# Side-chain changes in a minibinder against a Methylocystaceae response regulator

The target was a response regulator from Methylocystaceae.

Target sequence: MSGNEPIRILVVEDEPAIAADLCFVVEEVGYEIGGTASSVDEALKLIEHEEIDGVILDANLRGSSSASVADALRAKKLPFFVLSGYLQRQLPEPLCGAPFLAKPYDQDELTSRILALARQ

Starting binder sequence: QKKKNIINEILRLYSEEFGIEYSPAELEAKSKSLEVILERMEKDPRLVDYFIRKFPKYKKVLKLQ

Folding the sequences together gives this model.
Amino acid sequence: MSGNEPIRILVVEDEPAIAADLCFVVEEVGYEIGGTASSVDEALKLIEHEEIDGVILDANLRGSSSASVADALRAKKLPFFVLSGYLQRQLPEPLCGAPFLAKPYDQDELTSRILALARQ
Amino acid sequence: QKKKNIINEILRLYSEEFGIEYSPAELEAKSKSLEVILERMEKDPRLVDYFIRKFPKYKKVLKLQ
Repeated sequence: MSGNEPIRILVVEDEPAIAADLCFVVEEVGYEIGGTASSVDEALKLIEHEEIDGVILDANLRGSSSASVADALRAKKLPFFVLSGYLQRQLPEPLCGAPFLAKPYDQDELTSRILALARQ
Repeated sequence: QKKKNIINEILRLYSEEFGIEYSPAELEAKSKSLEVILERMEKDPRLVDYFIRKFPKYKKVLKLQ
């Protein structure tokens, strides 16, 4: 559908059904999945080795904060938004300044956030 | 009830596979998200197919309908 290279999204989420739903919506809007990660280490490797245009970042991965992934994304100036079941104010500093989507999310809100990742 | 059983089984399988112990608050939040996703699966079989392709071990949990 694009006239240029497809937008490639990294999905960082540890829960399988949520990850599948996120990936499904990414593809529904016409973007590609550049990778999926269920841990901080996996996400950091993909950010370094794959061509990624935007990131959906769960705030908590297997009980650990994803703040270090947010730090890496900011250092590379990669757009991202944070997905969390916690209140935004409860997030560590690297996460709380990013666009935020609460779980459970509404599909229209999710779609809007995904589309916003490619705005520039 | 069927939806609740499906959710509990999904969370149990994941927790057991990776040895994760969720707090009650985490379980509640994940359960609410899964309820919404299961409702979407009822309306769009393509999401079900997508989920099973990525995570085949959940196929039998979802076959109840």

All structures and effects on binding described here were computed, and should be read as plausible predictions rather than measurements.

## The acidic loop and the adjoining target helix

The first candidate combined Y14R, F18I and K30R in the binder, and the modelled interface improved greatly. On the binder's second helix, K30 had sat near the like charge of target K103, whereas R30 formed salt bridges with the acidic target loop residues D14 and E15. On the first helix, R14 kept the tyrosine's hydrogen bond to the backbone of target D14, and I18 still lay against target R62. Better charge pairing was a plausible source of the gain, although K30R was not tested alone. All three changes were carried forward.

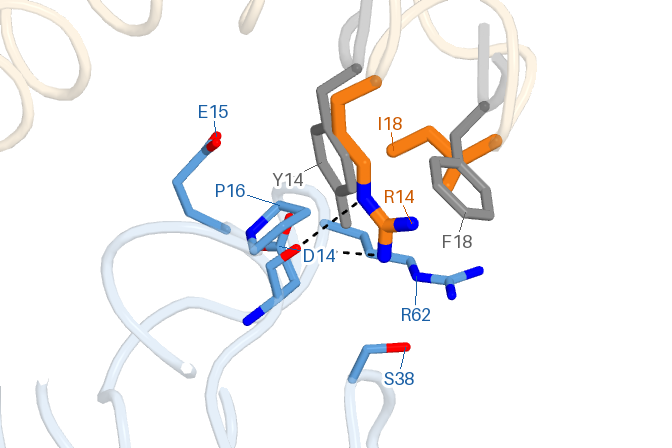
Y14R and F18I beside target D14, P16 and R62, with old side chains in gray, new ones in orange and target residues in blue. Throughout, dashed lines are the polar contacts of just the one model drawn; the description keeps to bonds found in a majority of the models.

R30N with Y50H was predicted to be severely damaging relative to this new best design. N30 exchanged the salt bridges for contact with target I18 and a hydrogen bond to target K103. On the third helix, H50 stayed against target A20, C23 and F24, but bonded to the backbone of A20 instead of to E27. New hydrogen bonds elsewhere apparently could not make up for these lost acidic partners.

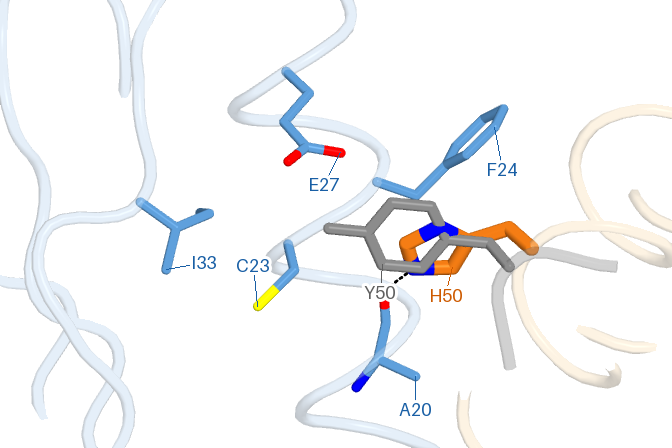
Y50H beside target A20, C23, F24 and E27.

With I37V, L47K and F55L, the modelled interface deteriorated sharply. The shorter V37 no longer reached target A17, and L55 kept target P16 but lost A20. K47 gained a salt bridge to target D21, while binder F51 slipped off target P16. Thinner nonpolar packing along the target helix may have outweighed the added charge pair.

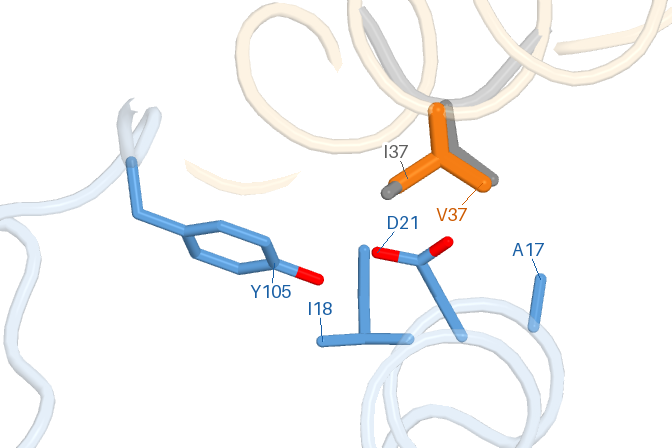
I37V beside target A17, I18, D21 and Y105.

## The binder's second helix and its neighbours

A candidate bearing E26H, L34R and D44Y was predicted to be highly damaging. Binder L34 had rested against target E15, while E26 and D44 had only grazed target N60 and F24, respectively. The altered binder could not be placed reliably, so no new contacts were available to explain the result.

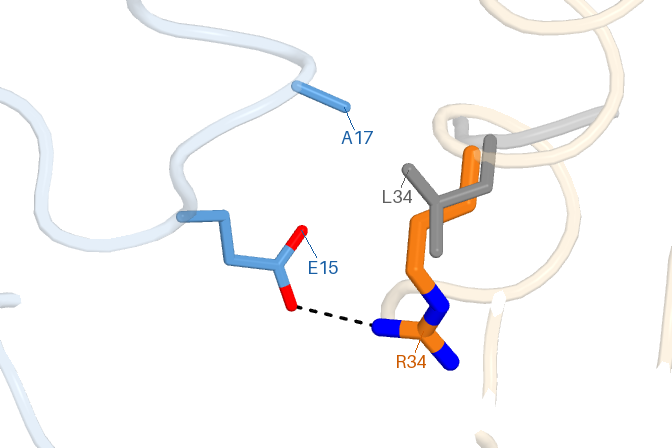
L34R with target E15 and A17.

Pairing L27I with R40T made the modelled interface much worse. Binder L27 had made no lasting contact, but R40 had formed a salt bridge with target D21 and a hydrogen bond to the backbone of target Y105. Threonine lacks arginine's reach and charge, which suggested a cause, although this candidate's position on the target was also uncertain.

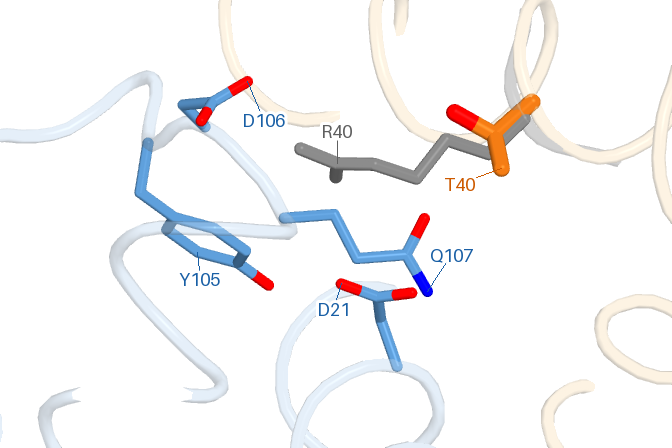
R40T, overlaid on the earlier design's pose, with target D21, Y105 and Q107.

R14Q, L34A and F51A together caused a large deterioration in the model. Q14 preserved the backbone bond to target D14 and the contact with P16. A34, however, lost target E15, and A51 only brushed target A20, where phenylalanine had covered P16, A17 and A20. The alanines were therefore the likelier causes.

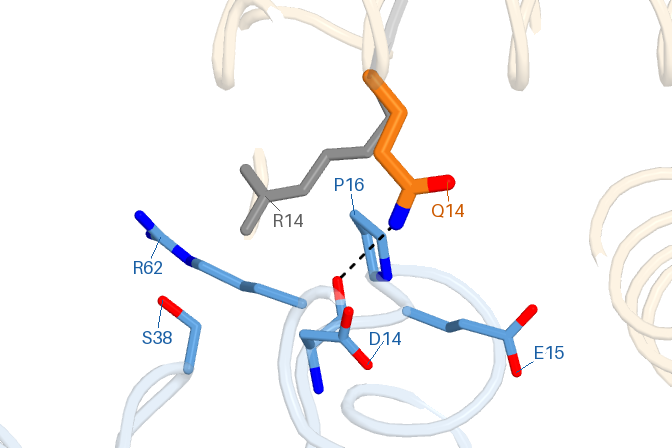
R14Q beside target D14, P16 and R62.

## Around target P16 and A17

The next candidate carried I10M and V48A, and the modelled interface improved. Binder position 10, on the first helix, traded a marginal contact with target E15 for an equally faint one with A17. Position 48, on the third helix, had no stable contact before or after. The contacts did not explain the gain, but both changes were kept in the best design so far.

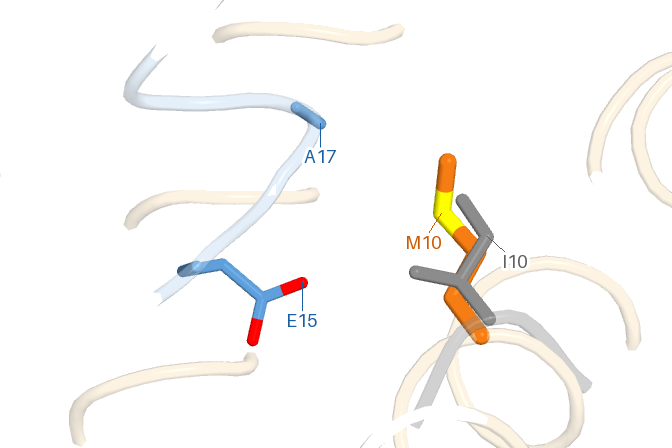
I10M near target E15 and A17.

A29E and F55Y were predicted to be tolerated, without a clear advantage, and were not retained. Unlike alanine, E29 reached the backbone of target G85 with a hydrogen bond. Y55 lay against target P16 as phenylalanine had, consistent with either aromatic ring suiting the proline.

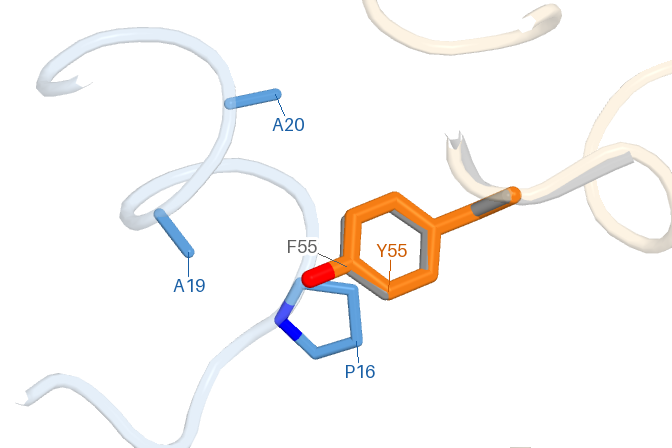
F55Y beside target P16, A19 and A20.

The modelled interface deteriorated greatly under R14A, I20M and F51D. A14 lost the backbone bond to target D14, and M20, in a binder loop, scarcely reached target R62. D51 gave up the patch formed by target P16, A17 and A20, whose nonpolar side chains offer a carboxylate little compensation for shedding water. Any of these losses could have contributed.

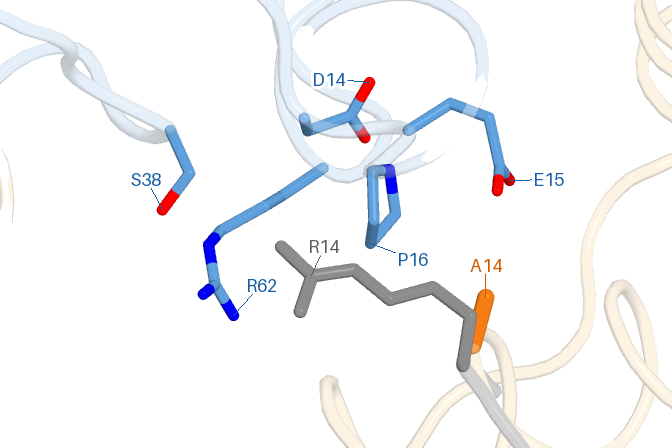
R14A near target D14, E15, P16 and R62.

## The target's flanking loops

E26F with R46D was predicted to be strongly damaging. Binder E26 had hydrogen-bonded to target Y86, and R46 had lain against target F24 while pairing with E28. Phenylalanine cannot make that hydrogen bond, and aspartate might repel target E28, but without a dependable model of the complex these explanations remained conjecture.

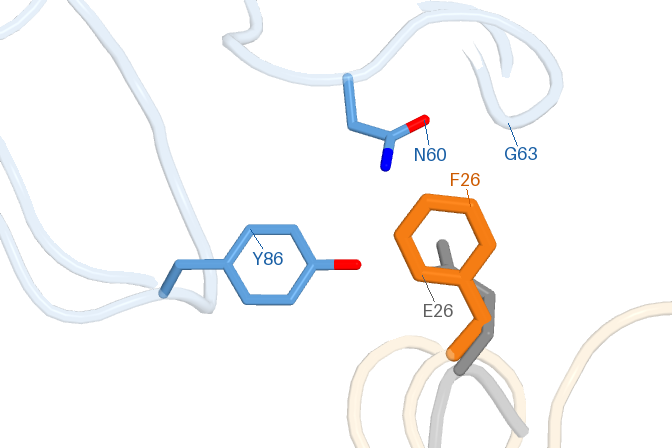
E26F, overlaid on the earlier design's pose, with target N60, G63 and Y86.

Introducing V36M and I37R worsened the modelled interface substantially. M36 maintained the contact with target P104. R37 gained a salt bridge to target D21 and reached I18 and Y105, but left A17, while binder S33 lost target I18. A long, charged side chain may have fitted poorly in the space that isoleucine had filled.

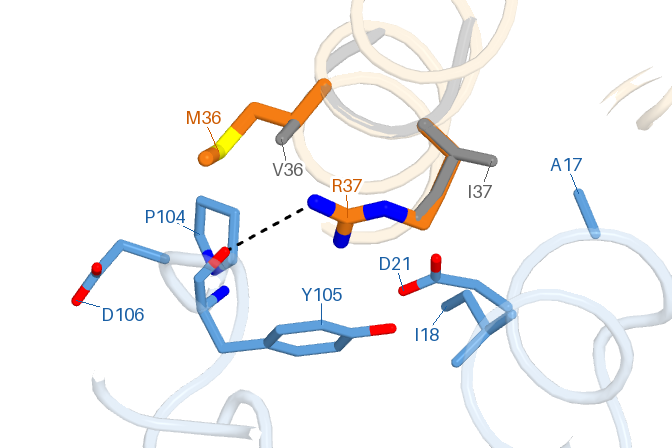
I37R and V36M beside target A17, I18, D21, P104 and Y105.

Q1N, A29E and F55Y left the modelled interface about as good as before and were not adopted. The binder's first residue made no steady contact in either form. E29 again bonded to the backbone of target G85, and Y55 stayed on target P16, so the terminal change appeared to add nothing.

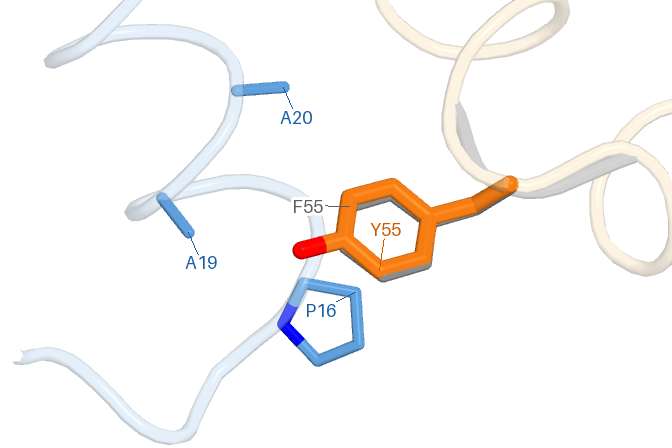
F55Y with target P16, A19 and A20.

The combination of M10F, R30Y and L34G was predicted to be very damaging. F10 settled against target A17, but Y30 replaced the salt bridges with simple contact to target E15, and G34 lost that residue altogether. Besides the missing charge, glycine's flexibility may have destabilized the second helix.

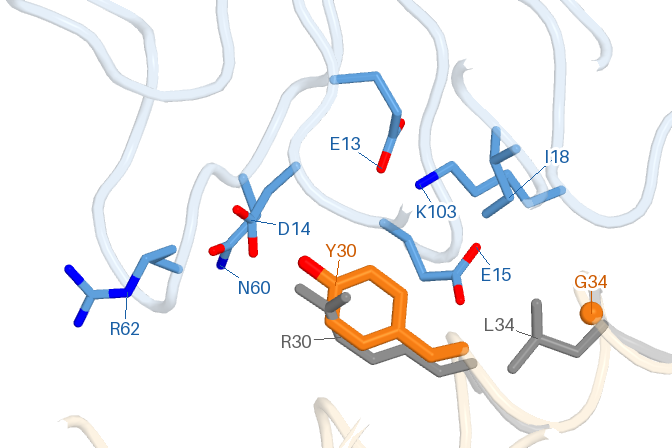
R30Y and L34G near target D14, E15, I18 and K103.

A29E with K63E was neutral in the predictions, and the best design so far stood. Binder position 63, on the fourth helix, formed no lasting contact with either charge. E29 once more bonded to target G85 without evident benefit, perhaps because such a bond merely replaces one with water.

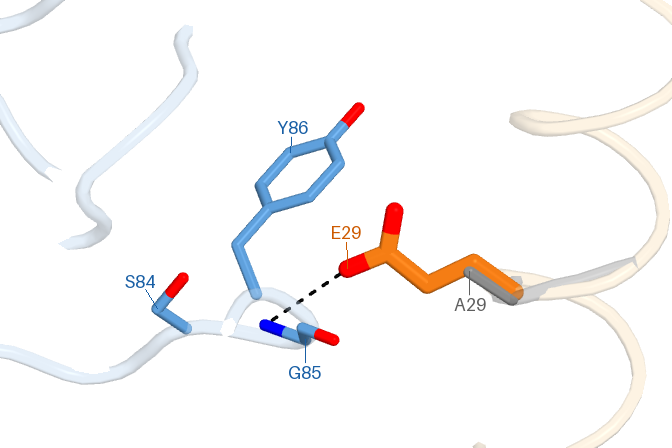
A29E beside target S84, G85 and Y86.

When I20K, E26I and R30V were introduced, the modelled interface deteriorated. K20 only skimmed target R62, against which isoleucine had rested. I26 touched target Y86 without the former hydrogen bond, and V30 touched target E15 without the salt bridges. Nonpolar contact seemed an incomplete substitute for these polar interactions.

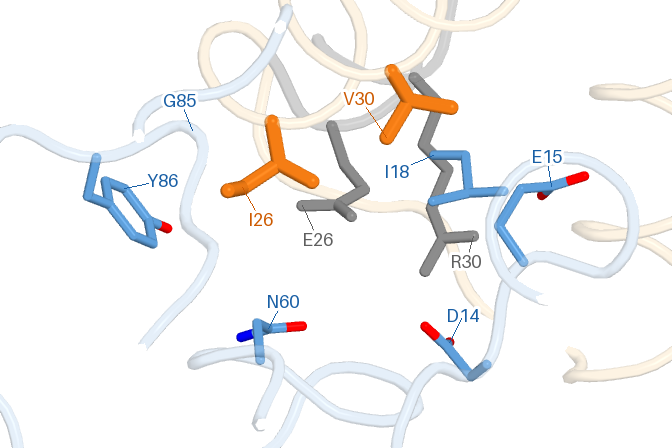
R30V and E26I beside target D14, E15 and Y86.

## From target F24 back to E15

S15A and D44N were predicted to be tolerated, with no real gain, and were not carried forward. Binder position 15 stayed free of stable contacts, and N44 grazed target F24 as aspartate had. Elsewhere, binder R40 gained target Y105 and binder L47 lost target D21, with little net effect.

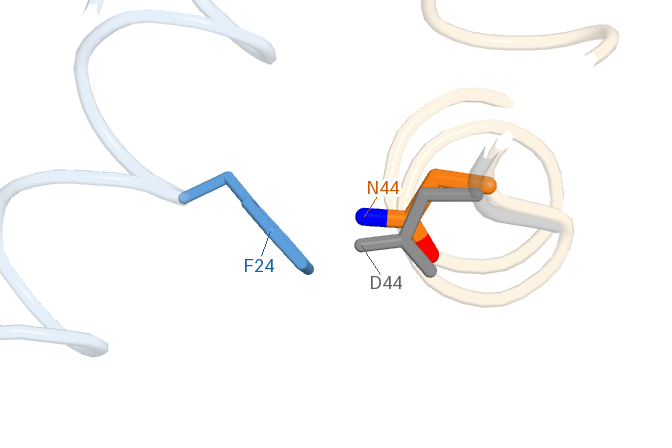
D44N near target F24.

For L34H, I37H and K54G, the prediction was a large deterioration. H34 added a hydrogen bond to target E15, and H37 bonded to target D21 and Y105 but lost A17. Binder L47 also lost target D21, while position 54 remained uninvolved. The new bonds may not have repaid the cost of burying polar rings, and glycine could have weakened the third helix.

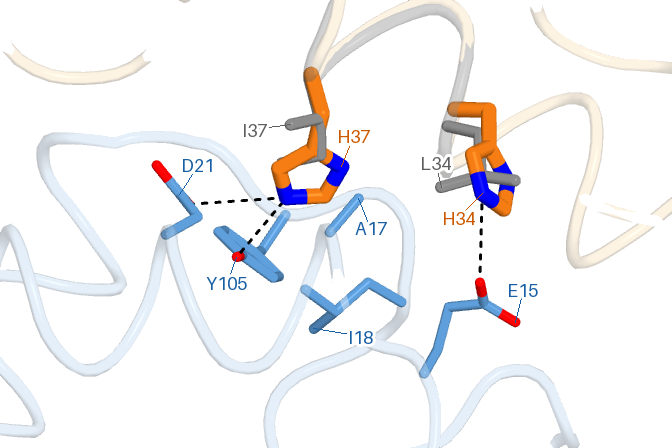
I37H and L34H beside target E15, A17, D21 and Y105.

I20Q with Y22A was predicted to be damaging. In this binder loop, Q20 retained only a trace of isoleucine's contact with target R62, and A22 lost tyrosine's slight contact with target E15. Like methionine and lysine, glutamine seemed to fit against the target arginine less well than the branched isoleucine.

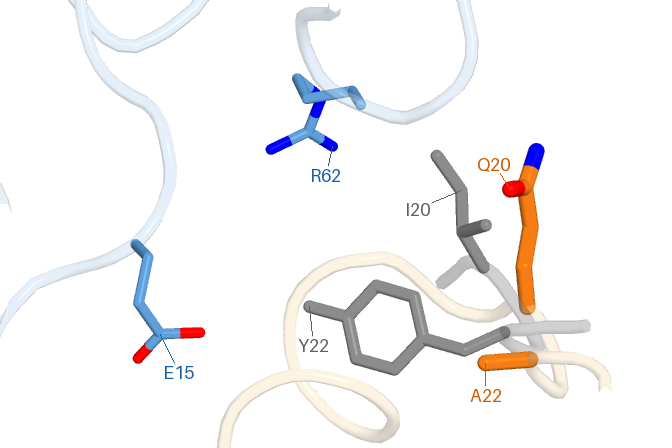
I20Q and Y22A near target E15 and R62.

With E26R and L34Y, the modelled interface deteriorated steeply. R26 hydrogen-bonded to target N60 instead of Y86, while Y34 bonded to target E15 and spread onto A17 and I18. These added contacts did not explain the decline, although crowding by the ring or loss of the bond to target Y86 might have.

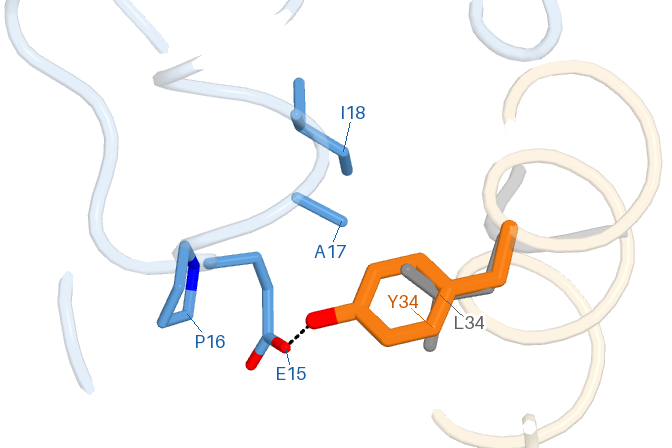
L34Y beside target E15, A17 and I18.

## The complete interface

The best design overall carried Y14R, F18I and K30R together with I10M and V48A. Its interface was predicted with confidence and was greatly improved over that of the starting binder.

Final binder sequence: QKKKNIINEMLRLRSEEIGIEYSPAELEARSKSLEVILERMEKDPRLADYFIRKFPKYKKVLKLQ

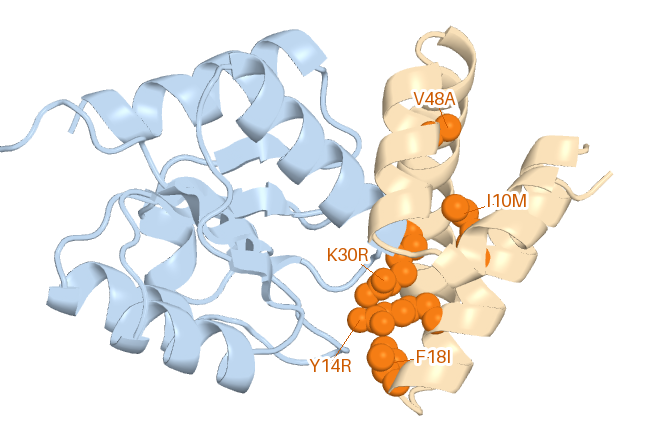
The whole final complex, with the target in pale blue, the binder in pale orange and side chains that differ from the start as orange spheres.

The predictions favored a binder that met the target's acidic residues with arginines: R30 at target D14 and E15, R40 at target D21, and R46 at target E28. They also favored medium-sized aliphatic side chains on the second helix, with L34 against target E15 and I37 against target A17 and D21. Binder L47 and the aromatic Y50, F51, F55 and Y58 covered the target helix from P16 to E27. Binder I18 and I20 lay against target R62, while R14 and E26 supplied hydrogen bonds to target D14 and Y86, respectively. Because changes were always made in groups, the importance of each position remained an inference.

The changes tried at binder positions 1, 15, 29, 44 and 63, along with F55Y, were predicted to be tolerated. The predictions argued against candidates that removed the salt-bridging arginines, stripped the ring from position 51, or replaced I20, E26, L34 or I37. They favored preserving charge pairing and nonpolar fit over adding hydrogen bonds or salt bridges at the expense of either.